Minibinder mutations against a Klebsiella aerogenes inner membrane protein

The binder covers a largely helical surface of an inner membrane protein from Klebsiella aerogenes, where glutamines and charged side chains mingle with hydrophobic ones and a short loop presents a tryptophan. All structures and outcomes here are computed, so each comparison reflects a prediction and no measurement of affinity.

The target sequence: MPTTMEIRTLLSACAINSAEWMPLLNKVLGDEQREVRDSAIFLLQALQQKAQGWLTEDDLRLLLEGQRDIARIRANNQSIARQAQLQSTLLRLFDITLLALAGRL

The starting 90-residue minibinder: MAKKKKKKKKEFTKEELKQLQEQLEQLKKQVKDSKNSLHELSVYYKQLRIYYRLIRRPEKTKESKKLIKQLTALENELEKKIKKAEKKSQ

Predicted starting complex, target first:
């Protein structure tokens, strides 16, 4: 798990505004649902892989859009309001990440 | 006239292989936790294809061949699940 400083460096390299991004990440990385935490970890891994030159922009977009779709399906299927809120927070994290990547073009 | 540099990809380092092993474990977990819907499985299949392409670019070592074998096994598992999900929709 990268440190806060490593994450901020990664966000800067991807032109992602950390002011909204970091609080959302912290909410989903709490000791809540494992699926939500694992999806947030996936997002960080994909950003790191893009920054180190492994992934194209199209690869990254495909990975993130796929995980956002899964998160959307899971959020719609949650019967417990707190768990649905965590999934929606995860969706917001993916949405602002994908929006930032689109703005870089 | 611009000259295109052709460079042979180096081997993955030990740290890079560890990162890729961790990514494979995450993908296995997602597939295991899936509800086996066609949409979910197709998302995982597309993700697998990206990493399969990536891991094959550098020069192969015993360690990278082991990861390729694991990715191939997961691809076969996903193809089976997708075919099963398609049959249920008939």
């Amino acid at each position: 798990m990268p440190t806060t400083m490593e994450i901020r460096t990664l966000l800067s390299a991807c032109a992602i505004n950390s002011a909204e991004w970091m609080p959302l990440l912290n909410k989903v990385l709490g000791d809540e649902q494992r699926e939500v935490r694992d999806s947030a970890i996936f997002l960080l891994q994909a950003l790191q892989q893009k920054a180190q030159g492994w992934l194209t922009e199209d690869d990254l977009r495909l990975l993130l859009e796929g995980q956002r779709d899964i998160a959307r399906i899971r959020a719609n299927n949650q019967s417990i309001a707190r768990q649905a809120q965590l999934q929606s927070t995860l969706l917001r994290l993916f949405d602002i990440t994908l929006l930032a990547l689109a703005g870089r073009l | 006239m611009a000259k295109k540099k052709k460079k042979k990809k180096k081997e993955f380092t030990k740290e890079e292989l560890k990162q890729l092993q961790e990514q494979l474990e995450q993908l296995k977990k997602q597939v295991k936790d899936s509800k086996n819907s066609l949409h979910e499985l197709s998302v995982y299949y597309k993700q697998l294809r990206i990493y399969y392409r990536l891991i094959r670019r550098p020069e192969k070592t015993k360690e990278s061949k082991k990861l390729i074998k694991q990715l191939t096994a997961l691809e076969n598992e996903l193809e089976k699940k997708i075919k099963k999900a398609e049959k249920k929709s008939q």

The binder's first helix runs past target Trp54, Gln52 and Gln49, while its second lies along the stretch from Asp59 to Arg74. Each mutant is built on the working design, the best so far, and compared with it.

Q19N scores above the starting design. In the binder's first helix, Gln19 hydrogen-bonds to target Gln52 and rests on Trp54; the shorter asparagine instead lies against Gln45 and bonds to Gln48. Binder Glu16 takes up Gln52 and bonds to Trp54, and Glu22 bonds to Gln45, so the gain may come from a better arrangement of polar partners. This mutant becomes the working design.

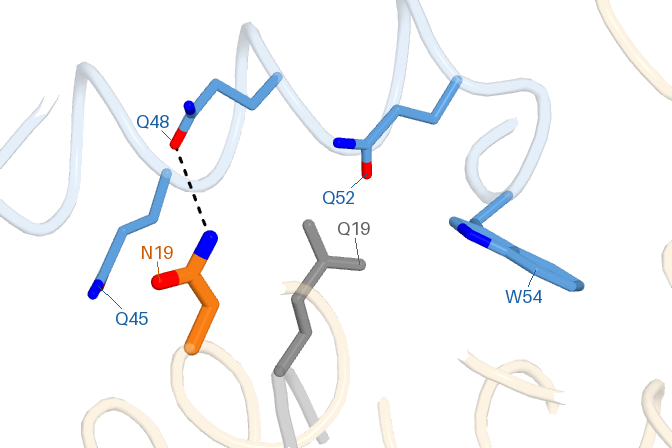
Q19N beside target Gln45, Gln48, Gln52 and Trp54, with the old side chain gray, the new one orange and target residues blue. Each close-up shows one of several predicted models, with close polar atoms joined by dashes; the text counts only contacts that most of the models share.

Y44F scores level with the working design and is not kept. Phenylalanine preserves the second helix's packing on target Ile70 but lacks the hydroxyl that bonds to Arg74, a bond that appears dispensable.

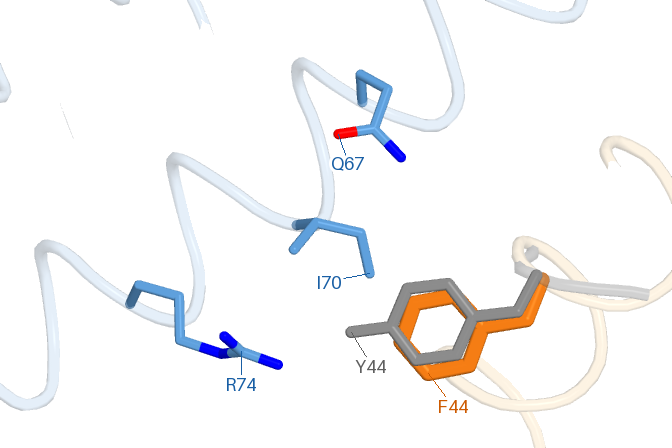
Y44F with target Gln67, Ile70 and Arg74.

F12K+R53I+L54V falls far below the working design. Binder Phe12, in a loop, and Leu54, in the second helix, normally lie against target Trp54, while Arg53 pairs with Asp59. The mutant has no reliable placement on the target. Lost hydrophobic cover and a lost charge pair are both plausible causes.

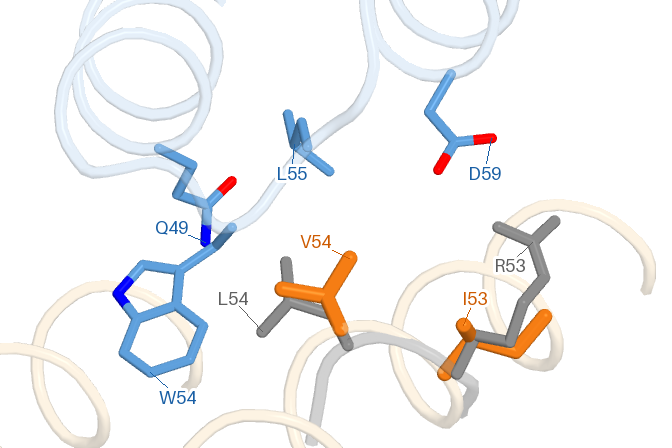
R53I and L54V, laid onto the earlier pose, with target Trp54, Leu55 and Asp59.

E15L+E40V+I50R also scores far below it. The binder docks differently: position 40 leaves target Ile70, Ile73 and Arg74 for Trp54 and Leu55, and position 50 leaves Asp59, Leu62 and Leu63 for Asp38, Ser39 and Gln67. Position 15 makes no lasting contact in either form. A long, charged arginine may fit poorly against the leucines, though this mutant cannot isolate that.

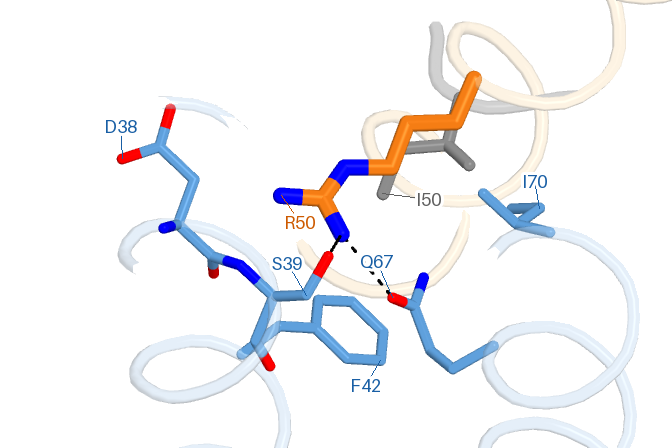
I50R, with the old binder laid onto the new pose, near target Asp38, Ser39 and Gln67.

L20V leaves the score essentially unchanged. Leucine and valine alike only graze target Gln49 from the first helix, so there is little to lose, and Leu20 stays.

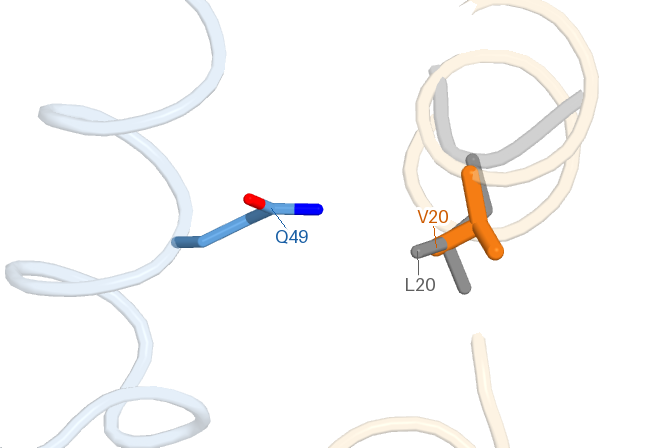
L20V beside target Gln49.

E16Y+Q26N+R57F scores below the working design. The binder shifts, and Tyr16 lies on target Phe42, Gln45, Ala46 and Gln49, away from glutamate's partners Gln52 and Trp54. Binder residue 26 moves from Asp38 and Phe42 to Glu35. Phe57 loses the hydrogen bonds arginine made to the backbone of target Gly53 and Trp54. The new aromatic packing apparently cannot make up for these losses.

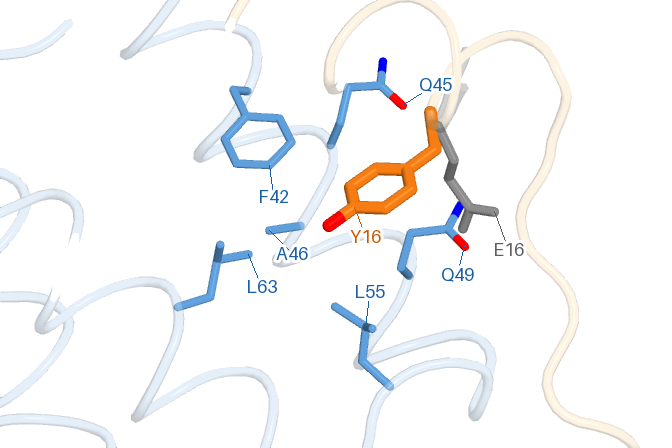
E16Y, with the old binder laid onto the new pose, near target Phe42, Gln45, Ala46 and Gln49.

With E40D, the score holds about steady and the working design stands. Binder Glu40 lies across target Ile70 and Ile73 and forms a salt bridge with Arg74, whereas the shorter aspartate only brushes Ile73. Either the bridge matters little or new contacts, such as binder Leu27 on target Phe42, compensate.

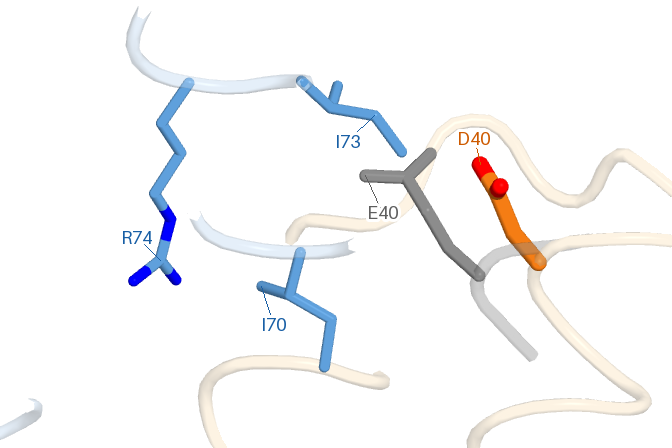
E40D with target Ile70, Ile73 and Arg74.

N19T+E22Q+I50D scores far below the working design. In a shifted pose, binder Thr19 and Gln22 both still reach target Gln45, but Asp50 scarcely meets Leu62. Putting a carboxylate beside the target's leucines and acidic Asp59 is the likeliest problem, though the mutations are not separated.

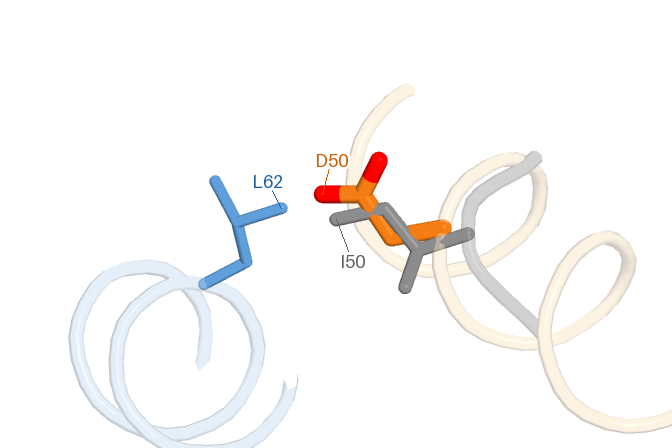
I50D, with the old binder laid onto the new pose, beside target Leu62.

E16G+D33L+P58H comes in below the working design. Binder Gly16 gives up target Gln52 and the hydrogen bond to Trp54, and Leu33 cannot keep aspartate's salt bridge to Arg74. In the binder's loop, His58 touches Trp54 as proline did. Glycine may also loosen the first helix, but no single mutation can be blamed.

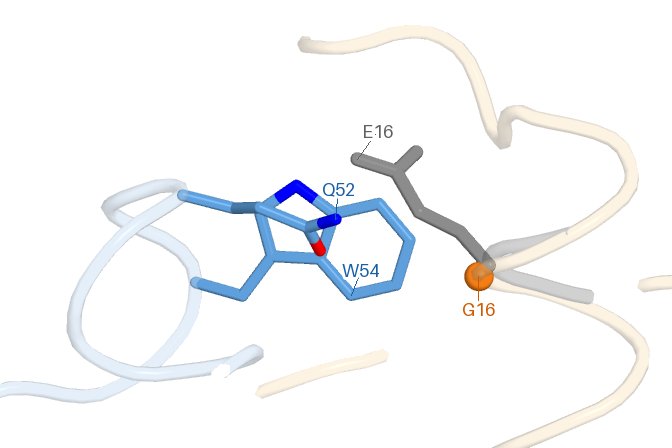
E16G with target Gln52 and Trp54.

E11K+Q26M+E40G scores on a par with the working design and is set aside. Binder loop position 11 stays clear of the target, Met26 covers target Asp38 and Phe42 as glutamine did, and Gly40 loses its hold altogether. Again the salt bridge from position 40 seems optional, although gains and losses could be cancelling.

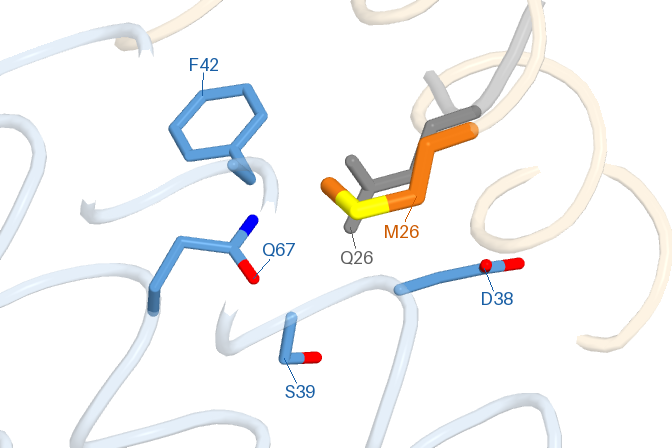
Q26M with target Asp38, Ser39, Phe42 and Gln67.

I50S alone drops the score far below the working design's, and no convincing complex is predicted. Small, polar serine presumably cannot replace isoleucine's packing against target Asp59, Leu62 and Leu63. This change could by itself explain the earlier falls involving position 50.

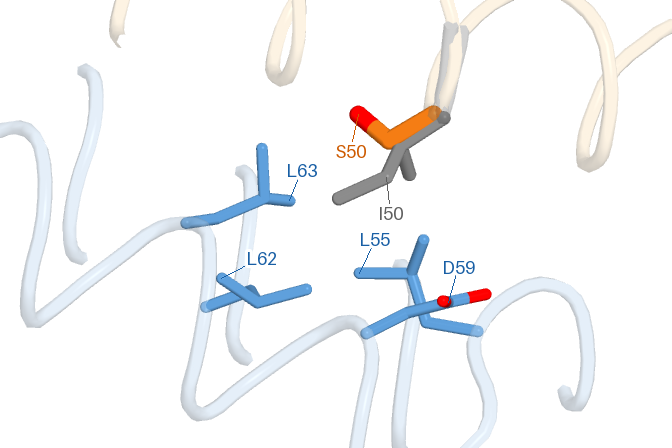
I50S, laid onto the earlier pose, with target Leu55, Asp59, Leu62 and Leu63.

F12M+Q26M+L54M scores above the working design. Binder Met12 keeps phenylalanine's contact with target Trp54, Met26 adds Ser39 to Asp38 and Phe42, and Met54 reaches Gln49 as well as Trp54 and Leu55. Flexible, nonpolar methionines may mould to these surfaces better, but the credit belongs to the set. All three are carried into the new working design.

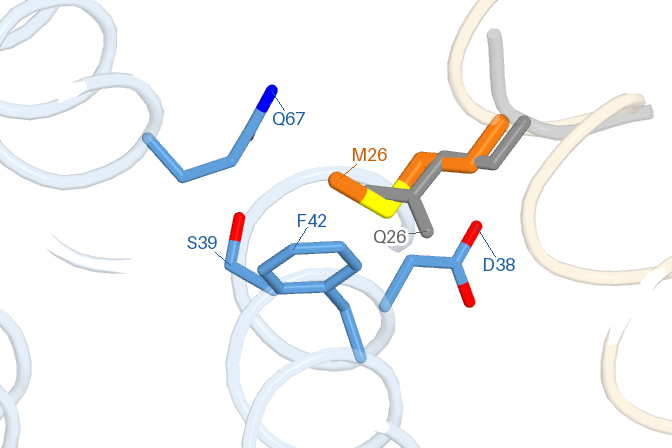
Q26M against target Asp38, Ser39, Phe42 and Gln67.

I50Y scores far below this new working design. Tyrosine touches the same target residues as isoleucine, Asp59, Leu62 and Leu63, so those contacts do not explain the size of the fall. Its bulk may disturb the wider fit: binder Met26 loses target Ser39, and binder Lys29 comes near the like-charged target Arg34.

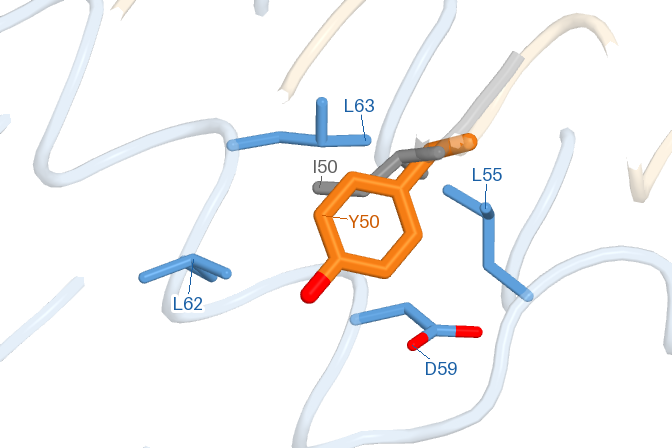
I50Y with target Leu55, Asp59, Leu62 and Leu63.

Y51F makes no real difference to the score and is not retained. Binder Tyr51 only skims target Phe42 and Leu63. Phenylalanine settles against Phe42, but binder Met54 loses target Leu55, perhaps an even trade.

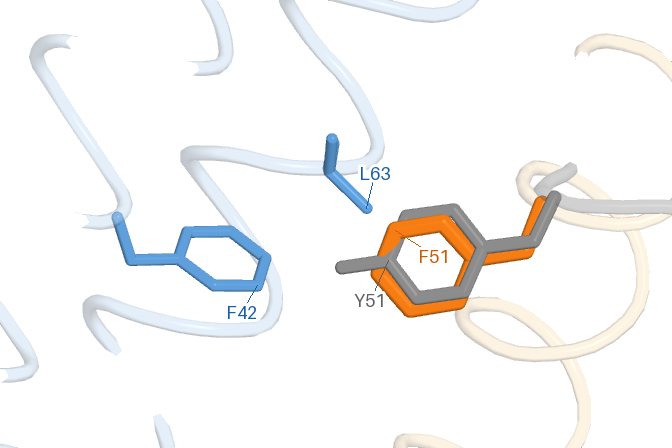
Y51F with target Phe42 and Leu63.

N19S+I50D+M54T lands far below the working design. Binder Ser19 trades packing on target Gln45 for a hydrogen bond to Gln49, Asp50 retains only Leu62, and Thr54 keeps Leu55 but exchanges Gln49 and Trp54 for Asp59. Two hydrophobic contacts turn polar together, and the loss of Ile50 may be enough on its own.

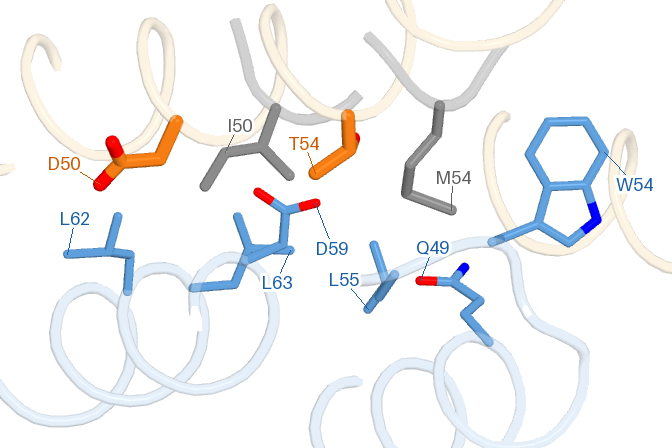
I50D and M54T with target Gln49, Trp54, Leu55, Asp59, Leu62 and Leu63.

E40N+Y44K+R57M scores far below the working design too. No dependable pose emerges once the binder loses Glu40 and Tyr44, which meet target Ile70 and Arg74, and Arg57, which rests on Trp54. Since position 40 has tolerated other changes, suspicion falls on Lys44, a positive charge in place of a ring near Arg74, or on the loss of Arg57.

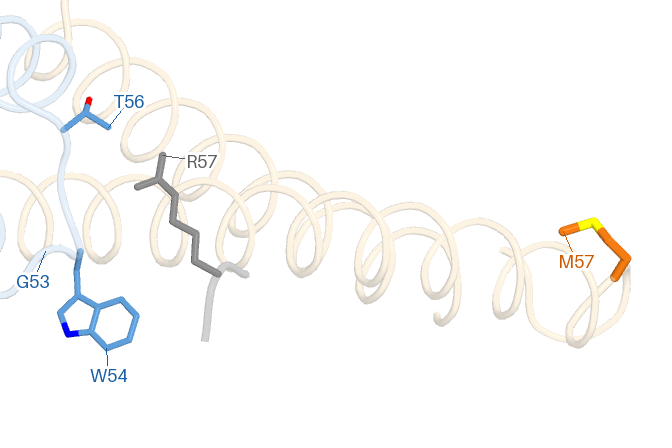
R57M, laid onto the earlier pose, with target Gly53, Trp54 and Thr56.

The best design overall carries F12M+Q19N+Q26M+L54M. It scores far above the start, and its interface is predicted with confidence.

Its sequence: MAKKKKKKKKEMTKEELKNLQEQLEMLKKQVKDSKNSLHELSVYYKQLRIYYRMIRRPEKTKESKKLIKQLTALENELEKKIKKAEKKSQ

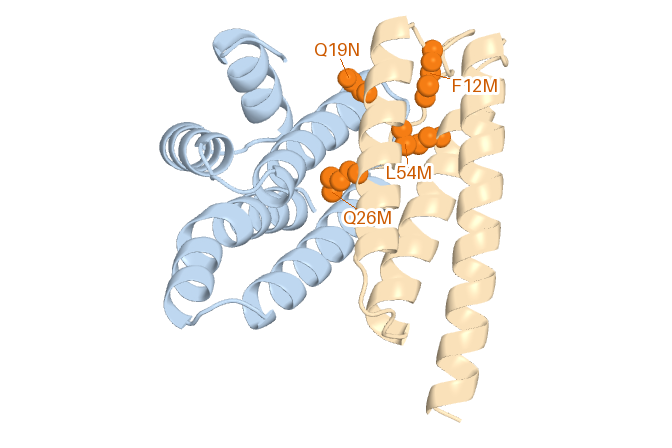
The final complex, with the target pale blue, the binder pale orange and the side chains that differ from the start as orange spheres.

The predictions most clearly favor a medium-sized, branched hydrophobic side chain at binder position 50, against target Leu62 and Leu63. Every mutant replacing this isoleucine scores far lower, including serine and tyrosine on their own. They also favor covering target Trp54, using binder Met12 and Met54 together with Glu16 and Arg57, and keeping binder Arg53 opposite target Asp59, though this evidence comes from combined mutations. Along the first helix, the short amide of Asn19 suits the target's glutamines, and Met26 fits over Phe42.

Binder position 44 accepts either tyrosine or phenylalanine against target Ile70, positions 20 and 51 tolerate conservative swaps, and the salt bridge from position 40 to target Arg74 looks expendable. The changes to avoid, on these predictions, are small polar, charged or bulky aromatic residues at position 50, and combinations that strip side chains away from the target's Trp54 loop.